Our target is a restriction endonuclease from Nostocales.

Its sequence is: MWEIEGGRREVPIIDHESYLLVGIADLITDEEVIEVKNIKNWKHAVGQVFAYWYYFSEYPNSVNKQLIPRIHLFGGNGFDDYKIQPCESLMKTVFYPHTDAIRVTYAEDDDFFIEDDE

The minibinder we start from is: MAEDVLESFYYYRLQSERYIRRAGYSEEEARRRAGRSVVAMLREARRRGSLEDLGIDGEEVLEFYASPEISMAELRRLARRAARRAARRRR

Predicted complex (target, then binder):
Amino acid sequence: MWEIEGGRREVPIIDHESYLLVGIADLITDEEVIEVKNIKNWKHAVGQVFAYWYYFSEYPNSVNKQLIPRIHLFGGNGFDDYKIQPCESLMKTVFYPHTDAIRVTYAEDDDFFIEDDE
Amino acid sequence: MAEDVLESFYYYRLQSERYIRRAGYSEEEARRRAGRSVVAMLREARRRGSLEDLGIDGEEVLEFYASPEISMAELRRLARRAARRAARRRR
């Protein structure tokens, strides 16, 4: 279980009909639900962040605002294409018409949880 | 694009199955429960709009994810049908 300043890491996602654990969100802050994923698996991140966003927005979590779904991609060894545009396009398709306030970010290194990133 | 949309939720369905099995449910029960959960969520993702432009039929996709047994082969067949529908709509 991770705690960082201004956010919660590894947040359990409970299906509201079955009350069973169906996922673990990587980071939830006051403004964003964030999935952190190696760029090779960017498609996994889209389904995950939508699911977490869906379940989290059905249960108010101390704020009266809808969270921004965000995917942070990392990795890439010079031969992997940056999948930012395809990932962003897929997010827009999946989240339409619920919200167009989506974010995709990328870093070469896997240091997202170093505190200067929040 | 149709395949990418379907594939992204396919991986989420598999994750849900794993978590439900860890909670002590049989594989059969985990498939049923994960399917219901994903279908409920997908109703929000696919109500209207751009998915139809990709040729994705809402009922067909919900039936796919409600099935106790899903496979990438069947998902690809679904995506090919969607692509054919999208092509017919465009002319």

Every structure and binding effect here is a computed estimate that would take experiments to confirm.

We begin with Arg33→Ala + Ala45→Arg + Glu52→Ala + Ser71→Thr. On the binder's second helix, Arg33 rests against target Leu20 and Ala45 against target Phe50, while Glu52 and Thr71's predecessor, Ser71, have no lasting contact. Predicted engagement of the target intensifies, so this mutant becomes the working design, on which we build. Arg45 still meets Phe50 but also reaches target Val94 and hydrogen-bonds to the backbone of Thr93 and Val94, whereas Ala33 nearly lets go of Leu20. The longer reach at 45 is a plausible cause, though no edit is isolated.

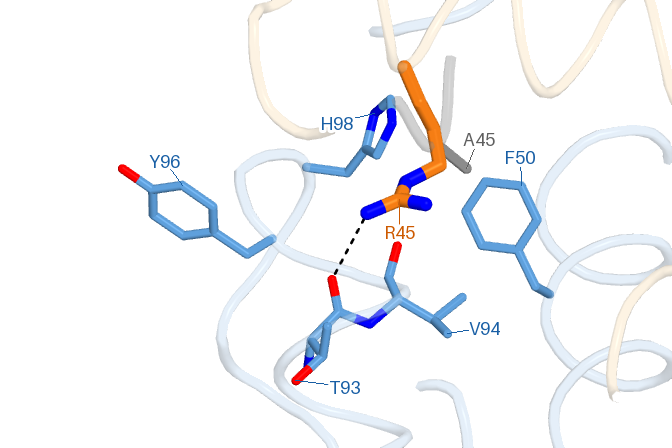
Ala45→Arg, with the old side chain in gray, the new one in orange, and target residues including Phe50, Thr93 and Val94 in blue. Here and below, any dashes link polar atoms that lie close in one sampled model; only those that persist from model to model count as bonds in the text.

Next we evaluate Met41→Phe + Glu44→Lys + Leu54→Tyr. Met41 lies among target Phe50, Ala51, Tyr54 and Tyr55, Glu44 touches target Tyr54 and His98, and Leu54, on the third helix, touches target Thr93. This mutant is predicted to bind more weakly than the working design. Phe41 and the new tyrosine keep the same partners, and Lys44 trades its contacts for a salt bridge to target Glu58. Rigid rings may fit less comfortably than the chains they replace, but the contacts do not settle it.

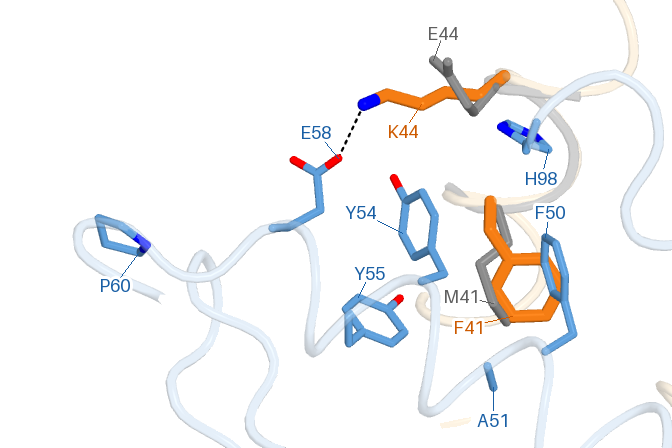
Met41→Phe + Glu44→Lys beside target Phe50, Tyr54, Tyr55 and Glu58.

Now take Arg45→Gln + Val61→Met. Arg45 holds the target backbone at Thr93 and Val94, and Val61, on the fourth helix, has no regular partner. Versus the working design, this mutant binds better in the prediction, and we carry both edits forward. Gln45 keeps Phe50 and the Val94 backbone bond, gives up Thr93, and adds a hydrogen bond to target His98. Met61 stays clear of the target, so the likelier explanation is that a shorter, neutral amide suits this polar edge.

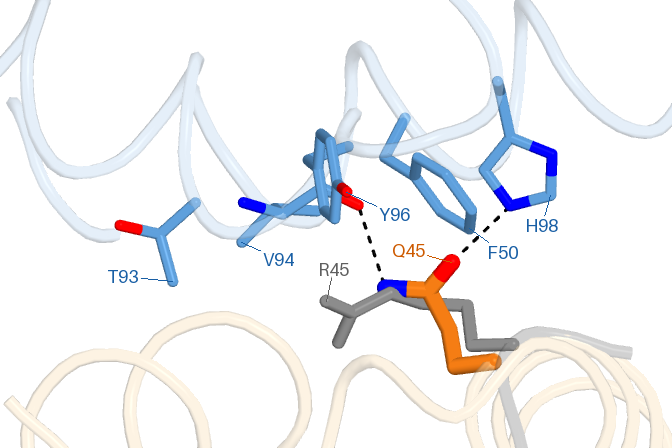
Arg45→Gln with target Phe50, Val94 and His98.

On the binder's first helix, we try Phe9→Gln + Tyr11→Ser + Tyr12→Trp. Phe9 leans on target Phe50 and Val94, Tyr11 on target Lys43 and His44, and Tyr12 on target Gly47, Gln48 and Ala51. Modelled engagement wanes sharply. Ser11 hydrogen-bonds to His44 and Trp12 spreads toward target Val22 and Tyr52, but Gln9 loses its hold altogether. Uncovering the hydrophobic patch at position 9 probably contributes.

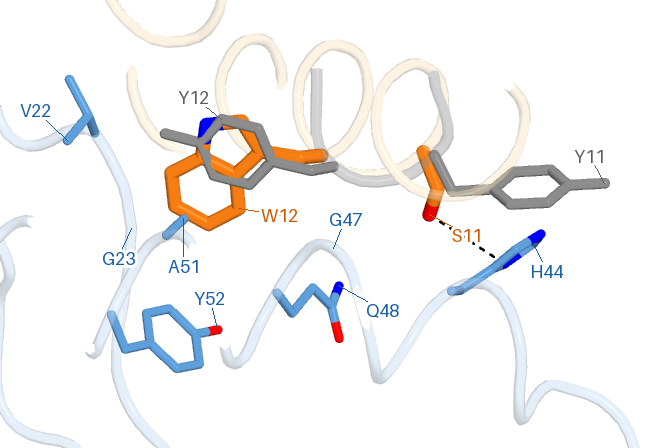
Tyr12→Trp + Tyr11→Ser among target Val22, His44, Gln48, Ala51 and Tyr52.

Consider Ala40→Arg + Met41→Gln + Arg48→Tyr. Ala40 grazes target Tyr54 and Tyr55, Met41 sits in the target's aromatic cluster, and Arg48, in a loop, lies against target Pro97 and His98. This binder is expected to bind far more weakly than the working design. Arg40 forms salt bridges with target Asp15, Glu17 and Glu58, and the other new residues keep their predecessors' neighbors. Burying a polar amide at 41 may cost more than those bridges repay.

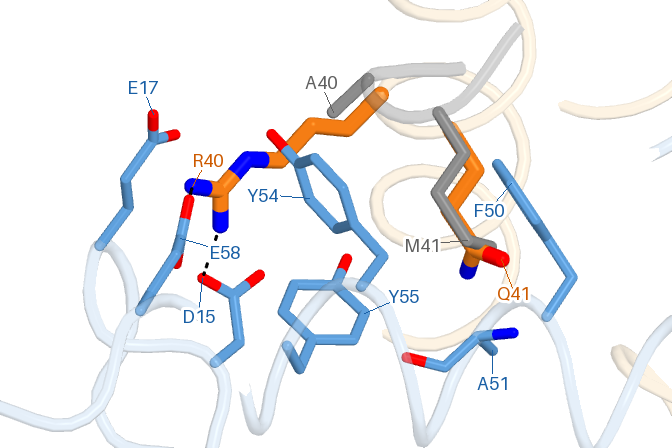
Met41→Gln + Ala40→Arg with target Asp15, Glu17, Phe50, Tyr55 and Glu58.

In Tyr12→Ala + Ser50→Phe, we replace the ring over target Gly47, Gln48 and Ala51, and a third-helix serine beside target Tyr96 and Pro97. Versus the working design, computed binding is much worse. Ala12 reaches only Gly47, Phe50 of the binder meets target Thr93 and Pro97, and binder Gln45 loses its bond to His98. Alanine probably leaves a gap over the target helix, although the bulk at 50 could also hurt.

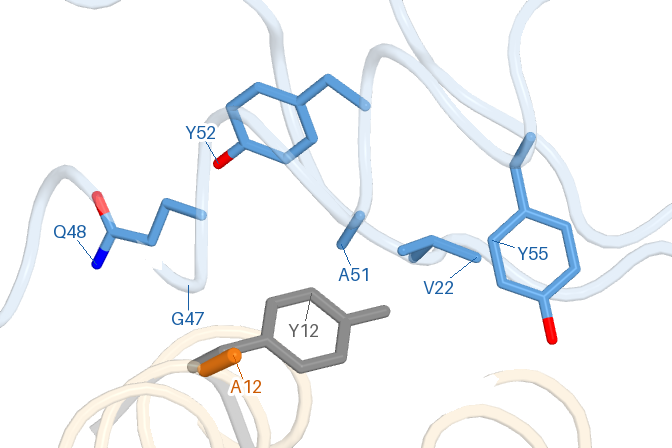
Tyr12→Ala over target Gly47, Gln48 and Ala51.

Our next mutant is Ser8→Val + Tyr11→Asn + Ser37→Ala + Gln45→Ile. On the target, Ser8 touches Val46, Tyr11 touches Lys43 and His44, Ser37 holds Tyr55, and Gln45 bonds to Val94 and His98. Predicted engagement falls steeply. Val8 adds target Leu90 and Asn11 bonds to His44, but Ala37 scarcely reaches the target, and Ile45 keeps only Phe50. Several lost contacts may be adding up.

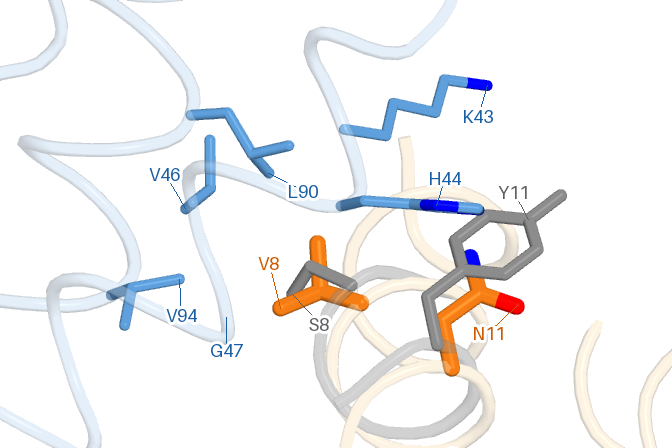
Ser8→Val + Tyr11→Asn near target Lys43, His44, Val46 and Leu90.

We then evaluate Glu7→Lys + Ser8→His + Phe9→Trp + Ser16→Thr. Glu7 forms a salt bridge with target Lys43, Ser8 and Phe9 lie along target Val46, Phe50 and Val94, and Ser16 bonds to the target's Val22 backbone. This mutant is predicted to bind far more weakly than the working design. It cannot be placed reliably on the target, so we have no new contacts to read. Charge repulsion at 7 and crowding at 8 and 9 are reasonable guesses.

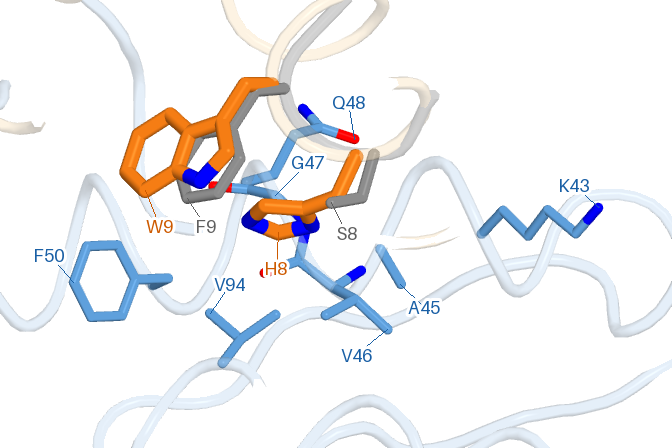
Ser8→His + Phe9→Trp, laid onto the earlier design's pose, with target Lys43, Val46, Phe50 and Val94.

What about Ser8→Ala + Tyr12→Leu + Ser16→Asn + Gln45→Ile? Ser8 and Tyr12 face the target helix from Val46 to Ala51, while Ser16 and Gln45 bond to the target backbone. Versus the working design, this mutant is modelled to bind about equally well, and we do not adopt it. Ala8 keeps Val46, Leu12 keeps only Ala51, and Asn16 and Ile45 touch the target without hydrogen bonds. Binder Gln15, however, gains bonds to target Tyr52 and the Val22 backbone, which may compensate.

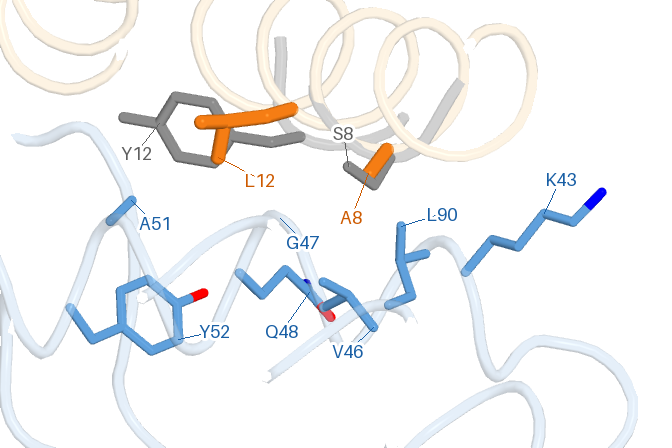
Tyr12→Leu + Ser8→Ala along target Val46, Gly47, Gln48 and Ala51.

Here is Glu7→Asp + Tyr12→Arg + Ile20→Val + Glu44→Gln. Glu7 pairs with target Lys43, Tyr12 covers the target helix, Ile20 brushes target Leu20 through Val22, and Glu44 meets target Tyr54. Computed engagement drops a long way. Asp7 preserves the salt bridge, Val20 touches Leu20, Gln44 shifts to target His98, and Arg12 bonds to the Val22 backbone. A positive charge against the nonpolar Val22 and Ala51 of the target is one likely penalty.

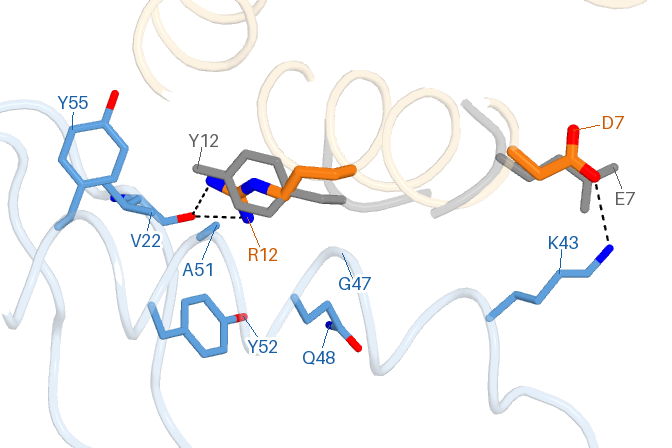
Tyr12→Arg + Glu7→Asp with target Val22, Lys43, Gly47 and Ala51.

Further along the first helix comes Ser16→Met + Ile20→Phe. Ser16 bonds to the target's Val22 backbone, and Ile20 only skims the same stretch. We get a binder predicted to be much weaker than the working design. Met16 contacts Val22 without that bond, and Phe20 settles on target Leu20 as binder Tyr25 loses it. This corner may lack room for both enlargements.

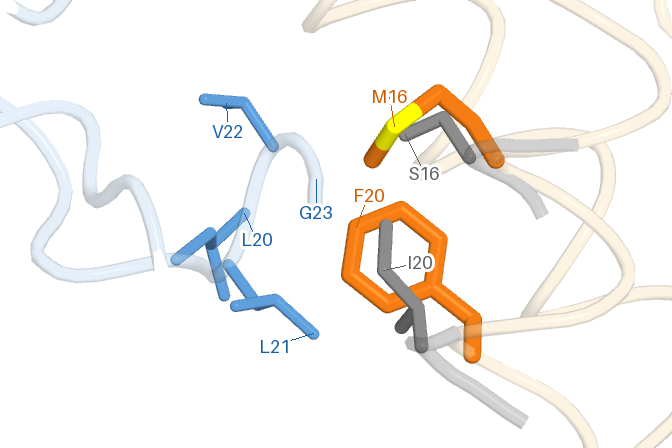
Ile20→Phe + Ser16→Met against target Leu20, Leu21, Val22 and Gly23.

We turn to Tyr12→Ile + Ala40→Trp + Arg48→His. Tyr12 spans target Gly47, Gln48 and Ala51, Ala40 is just within reach of target Tyr54 and Tyr55, and Arg48 lies on target Pro97 and His98. Versus the working design, expected binding is far worse. Ile12 loses Gln48, His48 loses His98, and Trp40 finds target His16 and Tyr54. Since the Leu12 mutant also lacked that Gln48 contact and held level, isoleucine's branching or the accompanying edits may matter more.

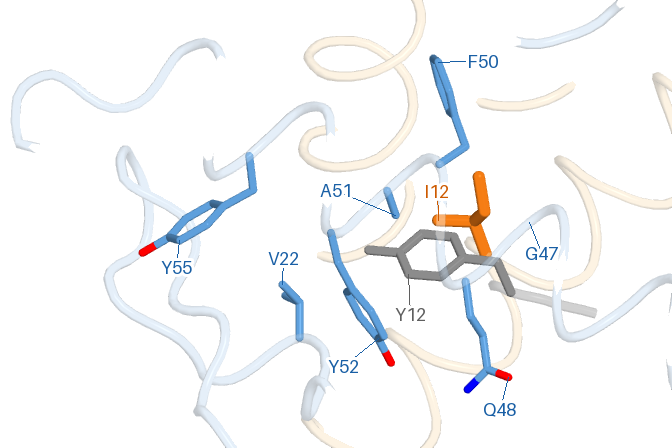
Tyr12→Ile facing target Gly47, Gln48 and Ala51.

Now try Tyr11→Asn + Ser37→Ala + Ala40→Pro + Gln45→Ile. Tyr11 lies on target Lys43 and His44, Ser37 and Ala40 border target Tyr55, and Gln45 bonds to target Val94 and His98. Engagement wanes in the prediction. Asn11 again bonds to His44, Ala37 exchanges Tyr55 for target Asp15, Pro40 hardly touches the target, and Ile45 loses the hydrogen bonds. Binder Glu7 also loses its salt bridge. Proline may strain the helix, but the other edits all appeared in an earlier unfavorable mutant, so they are suspects too.

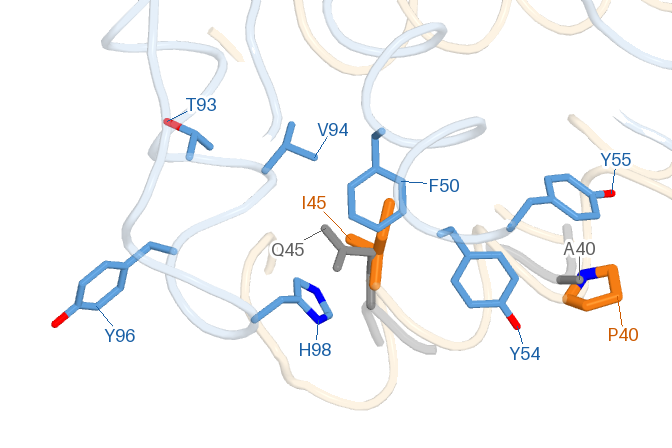
Gln45→Ile + Ala40→Pro with target Phe50, Tyr54, Val94 and His98.

Next we evaluate Phe9→Met + Ser37→Leu + Arg48→Ala. Phe9 covers target Phe50 and Val94, Ser37 touches target Tyr55 and bonds to it through its own backbone, and Arg48 meets target Pro97 and His98. This binder is predicted to bind more strongly, and it becomes the working design. Met9 keeps both hydrophobic partners, Leu37 keeps Tyr55 and adds target Asp15, and Ala48 largely withdraws. Binder Tyr12 also gains a bond to the target's Val22 backbone. Fuller packing at 37 and a flexible chain at 9 could each help.

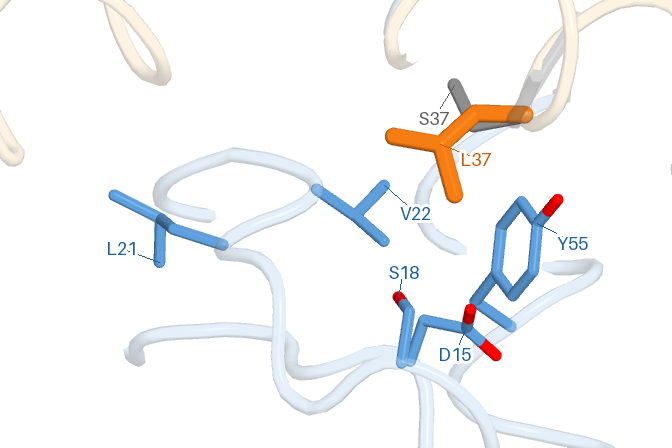
Ser37→Leu beside target Asp15 and Tyr55.

From there we make Tyr19→Arg + Leu42→Ile. Tyr19 lies across target Leu21 and Gly23, and Leu42 grazes target Phe50. Versus the working design, modelled binding is worse. Arg19 keeps those neighbors and adds bonds to the target backbone at Leu21 and Val22, while Ile42 loses contact. Elsewhere, binder Val5 and Met9 come off target Val94, suggesting that the new bonds do not make up for lost packing.

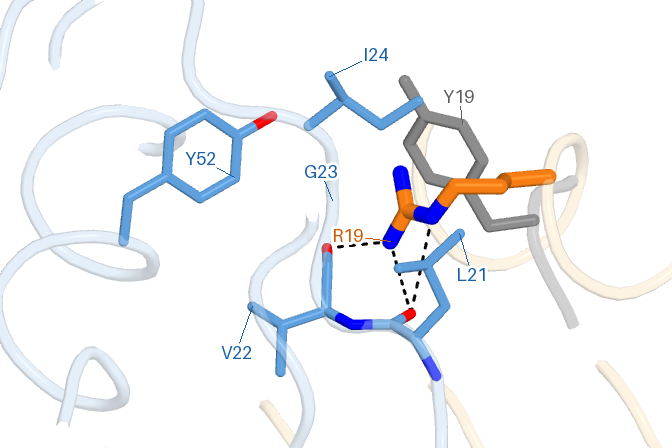
Tyr19→Arg along target Leu21, Val22 and Gly23.

Take Tyr12→Asn + Ser50→Arg. Tyr12 now touches target Val22, Gly47 and Ala51, and Ser50 bonds to the target's Thr93 backbone beside Tyr96. Predicted engagement weakens greatly. Asn12 retains only Gly47, and Arg50 moves the backbone bond to target Lys92. As with alanine, a short side chain at 12 probably leaves too much uncovered, though position 50 changes in both mutants.

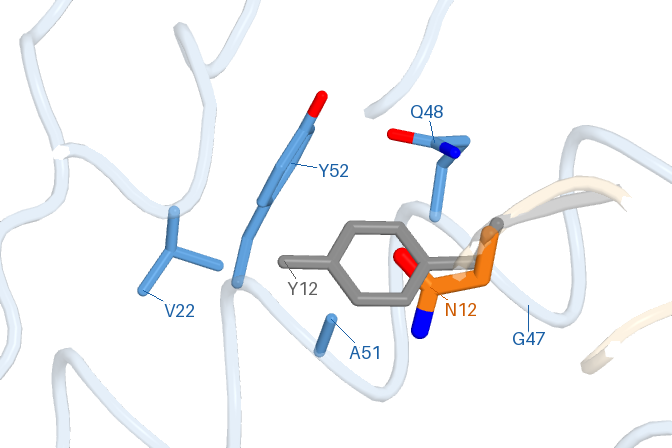
Tyr12→Asn with target Val22, Gly47 and Ala51.

Consider Glu7→Leu + Tyr19→Leu + Glu44→Met. Glu7 pairs with target Lys43, Tyr19 rests on target Leu21 and Gly23, and Glu44 touches target His98. This mutant is computed to bind about as strongly as the working design, which we keep. Both leucines make only glancing contact, while Met44 lies on target Pro97 and His98. Either the salt bridge and the ring are dispensable, or the new packing offsets their loss.

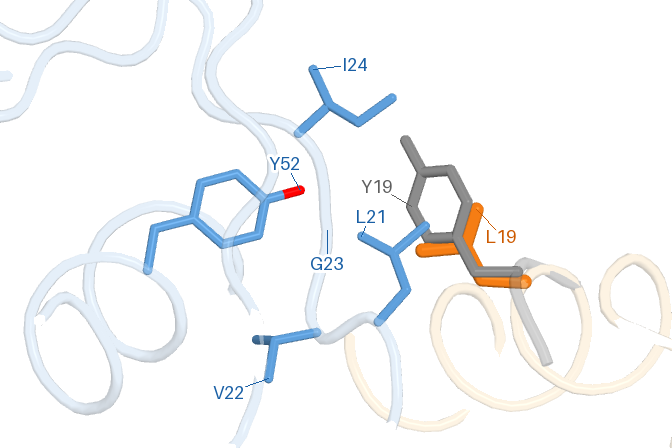
Tyr19→Leu near target Leu21, Val22 and Gly23.

Now we make Gln15→Asp + Leu37→Ala. Gln15 hydrogen-bonds to target Gln48 and Tyr52, and Leu37 sits against target Asp15 and Tyr55. Versus the working design, predicted binding is far worse. The new aspartate bonds only to Gln48, Ala37 keeps only Tyr55, and binder Val5 and Met9 lose target Val94. Shortening both side chains, and adding a charge at 15, may unsettle the wider interface.

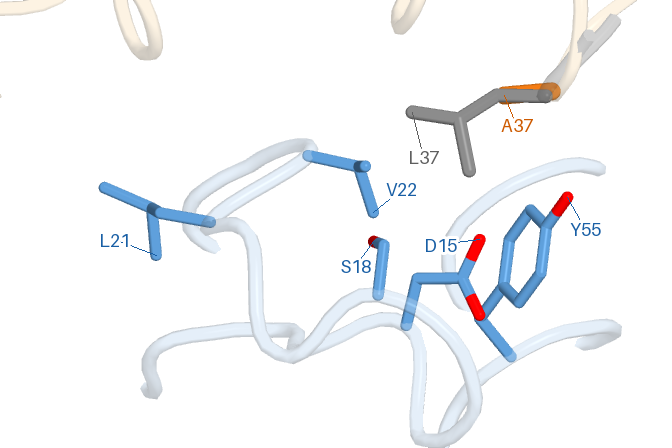
Leu37→Ala beside target Asp15 and Tyr55.

The best design overall is therefore the one reached with Phe9→Met + Ser37→Leu + Arg48→Ala, which also inherits Ala33, Gln45, Ala52, Met61 and Thr71. It is predicted to bind far better than our starting point, and its interface is modelled with confidence.

Its sequence is: MAEDVLESMYYYRLQSERYIRRAGYSEEEARRAAGRLVVAMLREQRRAGSLADLGIDGEEMLEFYASPEITMAELRRLARRAARRAARRRR

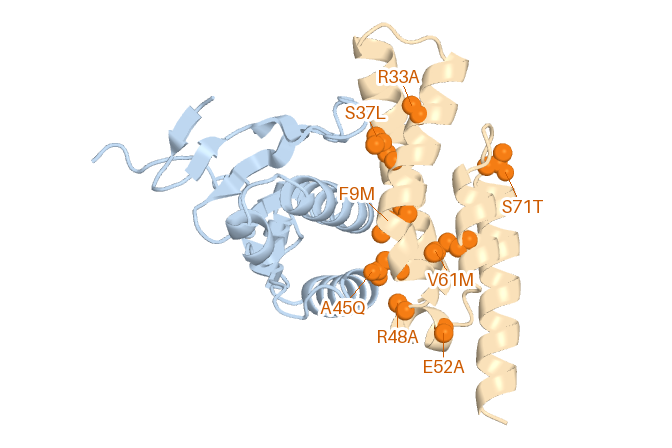
The whole final complex, with the target in pale blue, the binder in pale orange, and side chains that differ from the start as orange spheres.

So what does this target want? Since edits always come in groups, our answers are inferences. The predictions favor two binder helices laying uncharged, mostly hydrophobic side chains over the target's helical face: methionine at 9 on target Phe50 and Val94, methionine at 41 in the aromatic cluster, and leucine at 37 against target Tyr55. At 12 they favor tyrosine, reaching from target Gly47 and Ala51 to Val22, and leucine is the only replacement seen in a mutant that holds level.

Around that core, they favor neutral hydrogen-bonding groups, with binder Gln15 meeting target Gln48 and Tyr52, and binder Gln45 meeting target His98 and the nearby backbone. Small residues seem to suit binder positions 8, 16, 40 and 50, while 7, 19 and 44 tolerate nonpolar replacements made together.

The predictions argue against polar side chains at 9 or 41, short or charged ones at 12 or 15, and extra bulk at 16 and 20 together. They also counsel against giving up hydrophobic packing for new salt bridges or hydrogen bonds, since several mutants gain such bonds and are still expected to bind more weakly.